# A nanobody against the N-terminal domain of RimO

The starting design was a 121-residue nanobody lying across a helical face and an adjoining loop of its target, the MTTase N-terminal domain of the ribosomal protein uS12 methylthiotransferase RimO from Lawsonia intracellularis. All structures and binding effects here were computed, not measured, and could be mistaken.

Target: LRCHAISLGCPKNRVDTERLLGSLGIPLTFIDYPNNADFVFINTCSFIHTAVQESVNTILQLVADVEELSEKPFIIVAGCFVGRYGEKILKKDIPEVDLWLDNKEIESWNEQILLALN

Starting design: QVQLVESGGGVVQPGRSLRLSCAASGFTYDPSWMGWYRQAPGKQRELVARILNLIGGANYADSVKGRFTISRDNSKNTMYLQMNSLKPEDTAVYYCAAVVSLGPSGFEQHWGQGTQVTVSS

A model of the two together, with the target as the first chain:
């Protein structure tokens, strides 16, 4: 599977994101663009107020970037942004995202991702 | 019979301002988000700005950041685009768009007819 991974915040978050996704137990190739990706993973783990606006900007820009693709990737958004607002509100505001992963449920992320991609 | 009606377009000189409005009617539920797209002659339609309903928050194209401001009226499904420091590059037909959730996994996108903005000396 081809994955486009976006990590907000510092470069350490990118490494942590790729390590987490690498632990899924399926073959993954990380690519630099959402075109031709099977799924996109956005990690929103950040600690400051500007992270909320950065998360909104990133998610909405990704949704816009893939809007015109004939084969849209599966969109996964995870982390503190999800924990802040909750899945119910987020599904109502941004229905284009396929899977929301709360940072408080990080132990189950691998299982949820594998189930959703299957 | 969902309707999105744009207004406020026109011809202006570079550096001037315009304010676009989009009046939404016929929705059963408030839109998930509303936004502005634009299409210049010979180009593909592009997102200009988008604003969420519940969370509050907006996203802008890089080309308009700092110059354009999207907003929604608290009392109604009316959206605005304040366009300051207009450039010839901003010349396009501007379309209002809205997305509504249809349930756990469905959504529907609606479009207005468009309003022309022309920036020229």
């Amino acid at each position: 599977l081809r994955c486009h991974a976006i990590s907000l915040g510092c470069p350490k978050n990118r490494v942590d994101t790729e390590r987490l996704l690498g632990s899924l137990g399926i073959p993954l190739t990380f690519i630099d663009y959402p075109n031709n990706a099977d799924f996109v993973f956005i990690n929103t783990c950040s600690f400051i107020h500007t992270a909320v606006q950065e998360s909104v900007n990133t998610i909405l820009q990704l949704v816009a970037d893939v809007e015109e693709l004939s084969e849209k990737p599966f969109i996964i958004v995870a982390g503190c942004f999800v924990g802040r607002y909750g899945e119910k509100i987020l599904k109502k505001d941004i229905p284009e995202v396929d899977l929301w992963l709360d940072n408080k449920e990080i132990e189950s992320w691998n299982e949820q991702i594998l189930l959703a991609l299957n | 019979q969902v309707q999105l009606v744009e207004s406020g377009g026109g011809v202006v000189q570079p550096g001037r301002s315009l304010r676009l409005s989009c009046a939404a009617s016929g929705f059963t539920y408030d839109p998930s988000w509303m936004g502005w797209y634009r299409q210049a002659p010979g180009k593909q339609r592009e997102l200009v700005a988008r604003i969420l309903n519940l969370i509050g928050g907006a996203n802008y194209a890089d080309s308009v950041k700092g110059r354009f401001t999207i907003s929604r009226d608290n009392s109604k499904n009316t959206m605005y685009l304040q366009m300051n420091s207009l450039k010839p590059e901003d010349t396009a037909v501007y379309y209002c768009a809205a997305v509504v959730s249809l349930g756990p996994s469905g959504f529907e996108q609606h479009w207005g007819q468009g309003t022309q903005v022309t920036v020229s000396s």

Numbering is sequential along each chain, with no antibody scheme. The binder's CDR2 reached from Gln53 and Leu60 on a target helix to Tyr85, Ile89 and Asp93. CDR1 and CDR3 met the target's stretch from Lys92 to Glu96, while framework residues Tyr37 and Leu47 touched the target's Glu67 and Ala64. Each step began from the best design so far, called the parent.

## The CDR1 edge and the CDR2 loop

Step 1 changed the binder's serine 32 to arginine. The serine hydrogen-bonded to the backbone of target Lys92 and rested against Asp93 and Pro95. In the computational screen, the replacement was predicted to weaken binding greatly. No reliable pose emerged, perhaps because a site so near the target backbone had little room for arginine.

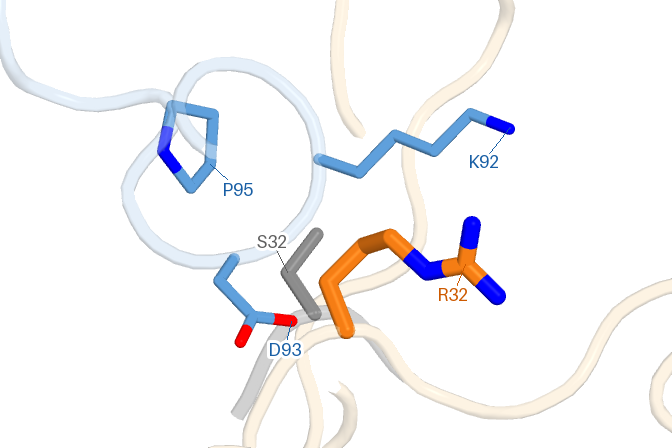
Serine 32 to arginine, with the old side chain gray, the new one orange, and target Lys92, Asp93 and Pro95 blue. Only one of the repeated predictions is pictured each time, with dashes for its possible hydrogen bonds; the text counts only contacts that most of the models share.

Step 2 changed leucine 54 to isoleucine. The leucine touched target Ile89, Lys92 and Asp93, and its backbone hydrogen-bonded to Asp93. The model expected binding to hold roughly steady, so the parent stayed. The isomer kept those contacts, suggesting that branching mattered little here, although binder Tyr37 and Gln109 lost contacts with target Glu67.

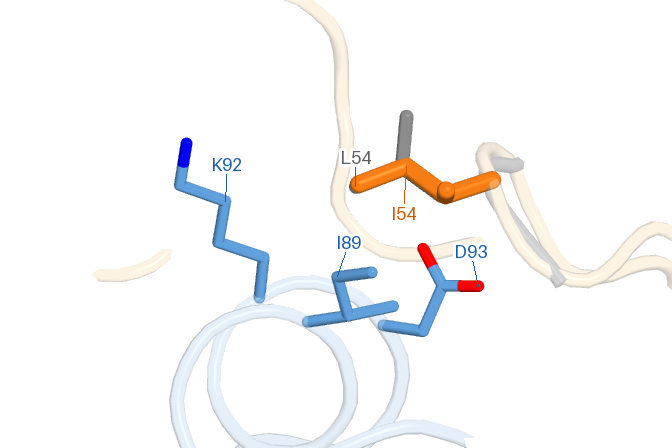
Leucine 54 to isoleucine, beside target Ile89, Lys92 and Asp93.

Step 3 combined serine 32 to lysine, tryptophan 33 to histidine, arginine 50 to methionine and valine 99 to aspartate. On the target, the serine bonded to Lys92, the tryptophan bonded to Glu96, the arginine formed salt bridges with Glu67 and Glu96, and the valine touched Pro95. Under this variant, interaction was predicted to be strongly disfavoured. The binder could not be placed with confidence. Removing salt bridges and adding an acid near an acidic surface may have hurt, but no replacement could be singled out.

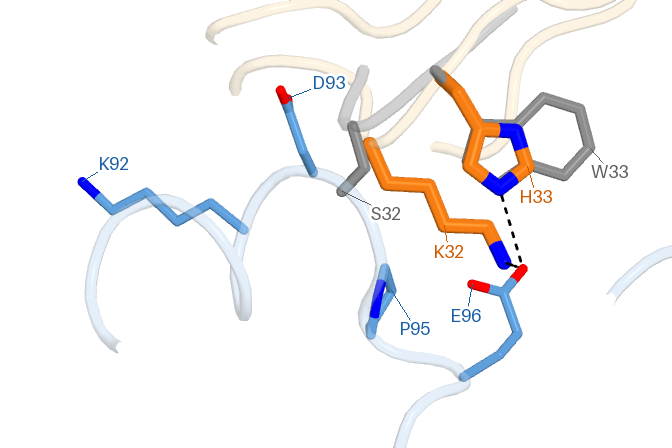
Serine 32 to lysine and tryptophan 33 to histidine, with target Lys92, Asp93, Pro95 and Glu96.

Step 4 changed leucine 54 to threonine, again at the contact with target Ile89, Lys92 and Asp93. Judged against the parent, the modelled hold was neither clearly firmer nor looser, and the change was not kept. Threonine retained the Ile89 contact and backbone bond and added a hydrogen bond to Asp93, which may have offset its reduced packing.

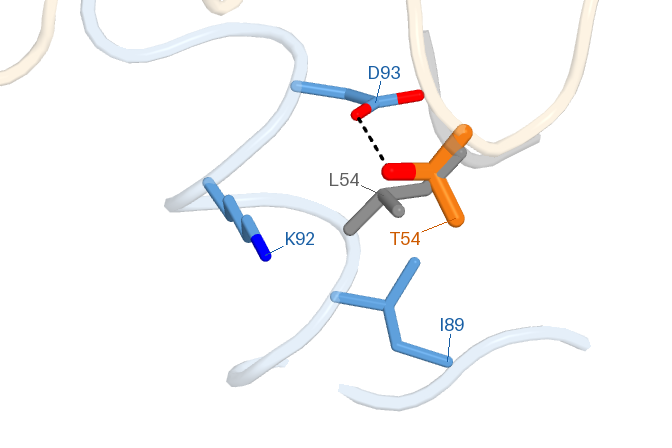
Leucine 54 to threonine, beside target Ile89, Lys92 and Asp93.

Step 5 evaluated leucine 52 to tyrosine, where the leucine nestled among target Leu60, Asp93 and Ile94. This binder was predicted to bind far more weakly than the parent. It gave no trustworthy pose; the ring was plausibly too large for a space that suited leucine.

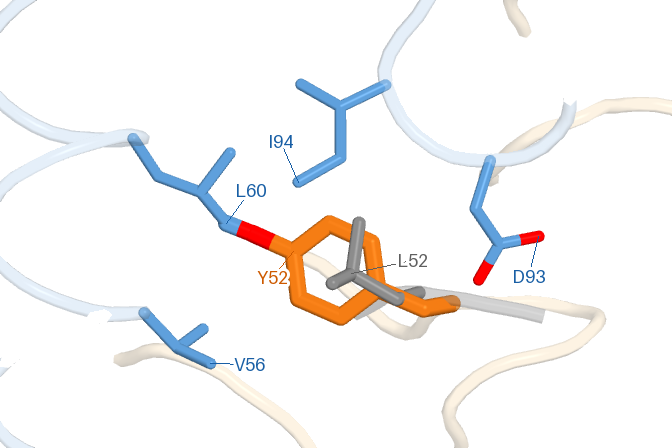
Leucine 52 to tyrosine, among target Val56, Leu60, Asp93 and Ile94.

Step 6 combined proline 31 to isoleucine, glycine 57 to serine, alanine 58 to threonine and glycine 106 to aspartate. Pro31 and Gly106 had no lasting target contact, Gly57 grazed target Val56, and the Ala58 backbone bonded to target Gln53. In the screen, the set was predicted to weaken binding sharply. Without a dependable pose, contacts could not explain why, though replacing proline and glycines can alter loop shape.

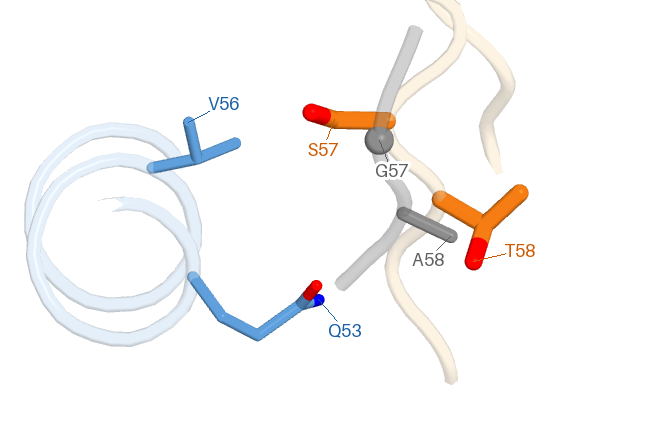
Alanine 58 to threonine and glycine 57 to serine, near target Gln53 and Val56.

## CDR3 and the target's glutamates

Step 7 changed glutamine 109 to arginine. The glutamine hydrogen-bonded to target Glu67. The model expected binding to stay about level, and the parent was retained. Arg109 formed a salt bridge with Glu67 while binder Arg50 lost its own, so one charge pair probably just displaced another.

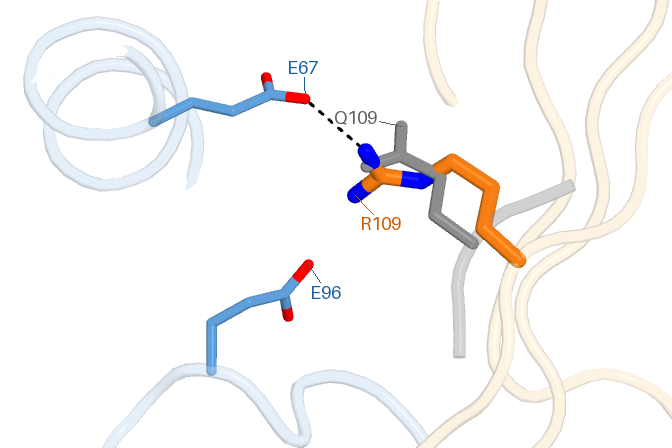
Glutamine 109 to arginine, with target Glu67 and Glu96.

Step 8 changed phenylalanine 107 to tryptophan. The phenylalanine lay against target Pro95 and Glu96. Under this variant, predicted interaction was essentially unaffected, leaving the starting design as parent. Tryptophan touched the same residues, and gains and losses elsewhere apparently balanced.

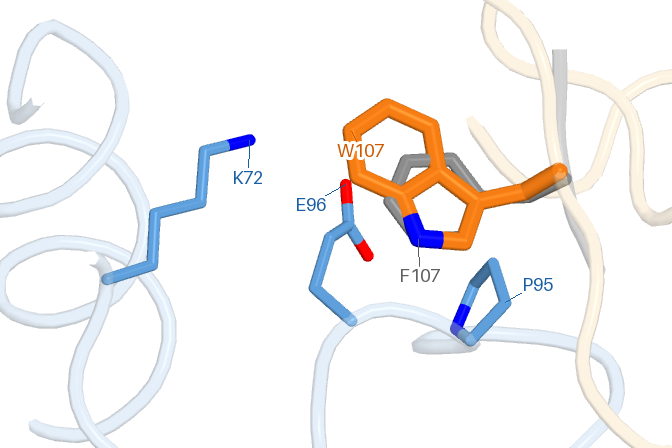
Phenylalanine 107 to tryptophan, with target Lys72, Pro95 and Glu96.

## Along the target's Lys92 to Glu96

Step 9 changed leucine 54 to arginine, where the leucine met target Ile89, Lys92 and Asp93. Judged against the parent, the computed hold was firmer, and this variant became the new parent. Arg54 gave up Ile89 but kept the backbone bond and formed a salt bridge with Asp93. Since isoleucine and threonine had made little difference, the charge pairing was the likely benefit.

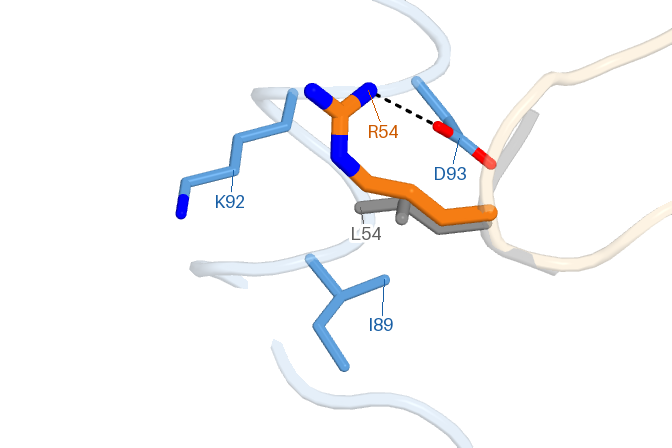
Leucine 54 to arginine, beside target Ile89, Lys92 and Asp93.

Step 10 evaluated valine 99 to alanine. In this parent, the valine only brushed target Pro95 and Glu96. The variant was predicted to bind slightly more strongly, so Ala99 was carried forward with Arg54. Alanine made no persistent contact, but binder Leu47 and Leu52 gained contacts with target Ala64 and Val56, respectively. Less bulk may have let the binder settle a little better.

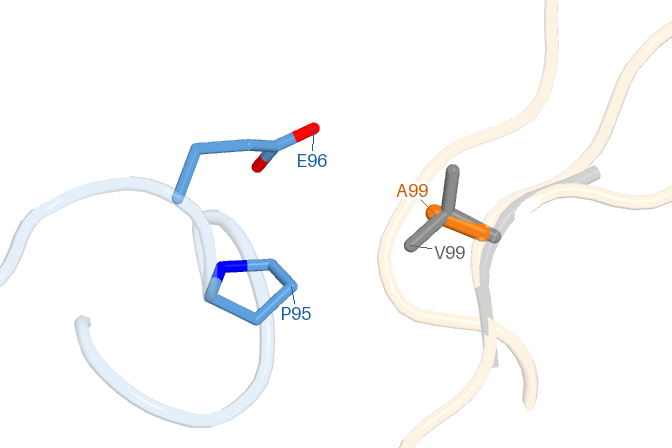
Valine 99 to alanine, near target Pro95 and Glu96.

Step 11 combined serine 32 to histidine, leucine 52 to asparagine, isoleucine 55 to lysine and phenylalanine 107 to glutamine. On the target, the serine bonded to Lys92, the leucine met Val56, Leu60, Asp93 and Ile94, the isoleucine met Phe81, Tyr85 and Ile89, and the phenylalanine met Pro95 and Glu96. The screen predicted much weaker binding. No convincing pose remained. Turning hydrophobic contacts polar and enlarging residue 32 were both plausible causes, and could not be separated.

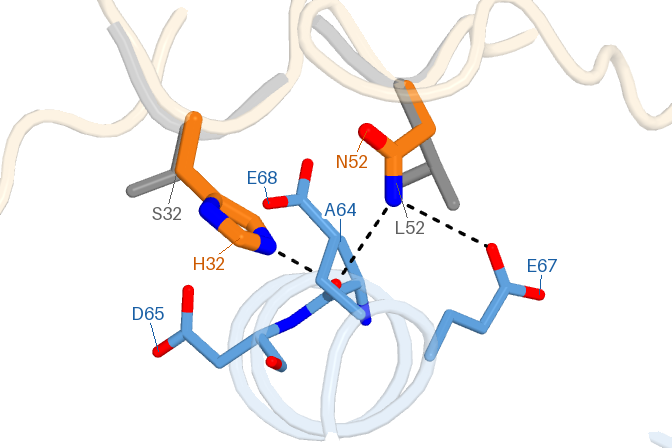
Serine 32 to histidine and leucine 52 to asparagine, with the old binder laid onto the new pose near target Ala64, Asp65, Glu67 and Glu68.

Step 12 changed phenylalanine 107 to aspartate, replacing the ring against target Pro95 and Glu96. The model expected binding to fall steeply, so the parent stayed. Asp107 still touched Pro95 but put its negative charge near Glu96, and binder Arg50 lost its salt bridge with target Glu67. Repulsion and lost aromatic surface probably both contributed in this setting.

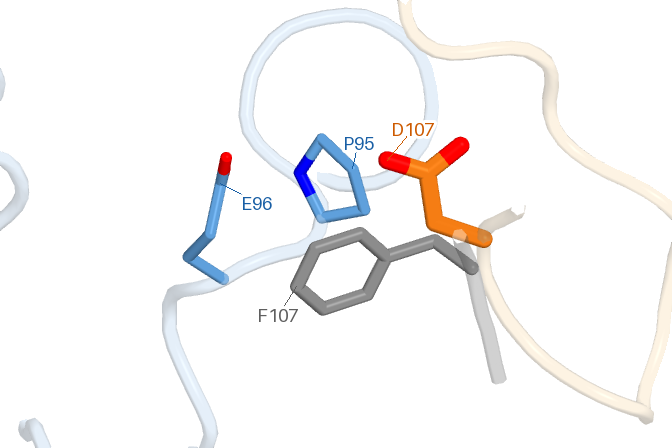
Phenylalanine 107 to aspartate, beside target Pro95 and Glu96.

## CDR2 and the helical face

Step 13 combined arginine 54 to isoleucine, isoleucine 55 to leucine, glycine 57 to phenylalanine and phenylalanine 107 to aspartate. On the target, the arginine paired with Asp93 and bonded to the Lys92 backbone, the isoleucine met Phe81, Tyr85 and Ile89, the glycine skimmed Gln53 and Val56, and the phenylalanine met Pro95 and Glu96. Under this variant, interaction was predicted to be favoured, and it became the parent.

Phe57 now lay against target Val52, Val56, Phe81 and Tyr85. Ile54 and Leu55 both touched target Ile89 and kept their backbone bonds to Asp93, while Asp107 again sat near target Glu96. Covering the hydrophobic patch may have outweighed that repulsion and the lost salt bridge, but Phe57 was never tried alone, so the gain belonged to the set.

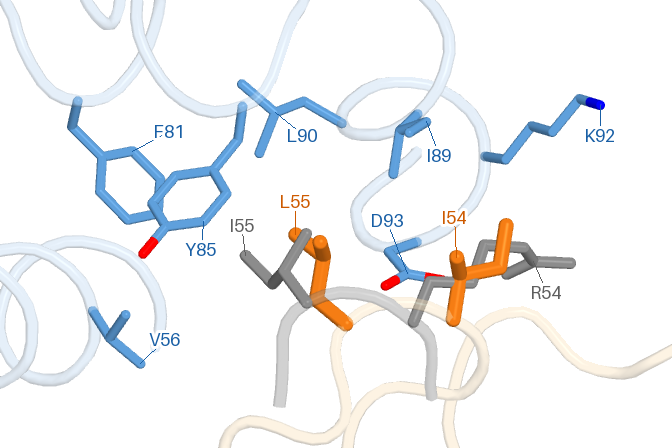
Isoleucine 55 to leucine and arginine 54 to isoleucine, with target residues including Phe81, Tyr85, Ile89, Lys92 and Asp93.

Step 14 changed leucine 52 to tyrosine in this new parent, where the leucine still touched target Leu60, Asp93 and Ile94. Judged against the parent, the modelled hold was far looser, and leucine stayed. Tyrosine kept those neighbours and bonded to target Glu96, but binder Ser32 and Tyr37 lost their hydrogen bonds to target Lys92 and Glu67. The ring seemingly fitted only by shifting other parts of the interface.

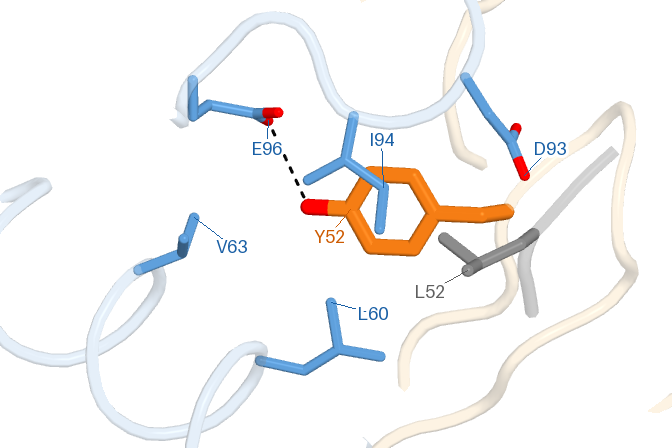
Leucine 52 to tyrosine, among target Leu60, Val63, Asp93, Ile94 and Glu96.

Step 15 evaluated alanine 58 to threonine, at a residue whose backbone bonded to target Gln53. This binder was expected to bind about as strongly as the parent and was not adopted. The bond persisted, presumably because it did not depend on the side chain.

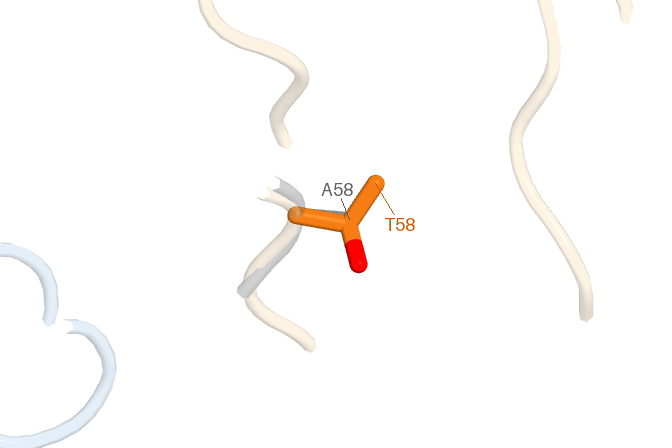
Alanine 58 to threonine, with no target residue close enough to be drawn.

## The interface as a whole

The best design came from step 13 and was predicted to bind far better than the start. It carried leucine 54 to isoleucine, isoleucine 55 to leucine, glycine 57 to phenylalanine, valine 99 to alanine and phenylalanine 107 to aspartate, and its interface was modelled with confidence.

Final design: QVQLVESGGGVVQPGRSLRLSCAASGFTYDPSWMGWYRQAPGKQRELVARILNILGFANYADSVKGRFTISRDNSKNTMYLQMNSLKPEDTAVYYCAAAVSLGPSGDEQHWGQGTQVTVSS

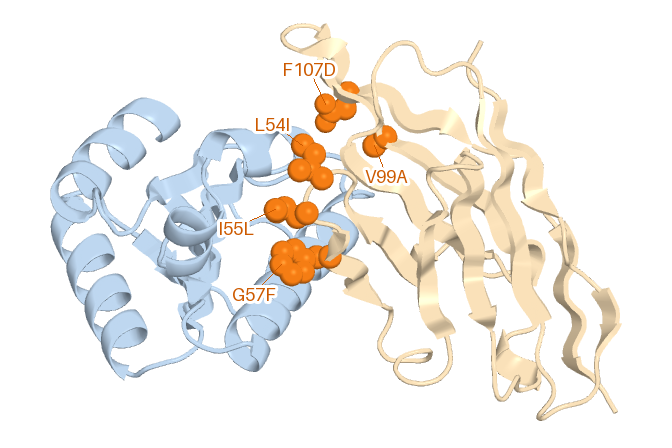
The final complex, with the target pale blue, the binder pale orange and side chains that differ from the start as orange spheres.

The predictions favoured a hydrophobic CDR2, with leucine at 52 against target Leu60 and Ile94 and, as part of a combined change, leucine at 55 and phenylalanine at 57 over the patch around target Tyr85. The backbones of binder residues 54 and 55 bonded to target Asp93. Position 54 tolerated several side chains, with arginine the best single replacement.

Around that core, the favoured design kept a small hydrogen-bonding serine at 32, with Trp33, Tyr37 and Arg50 facing the target's glutamates, and alanine was slightly preferred at 99. The predictions argued against tyrosine at 52, a long side chain at 32, and making several hydrophobic contacts polar at once. At 107, an aromatic ring looked the safer choice, since aspartate beside target Glu96 was costly alone and was carried forward only alongside the remodelled CDR2.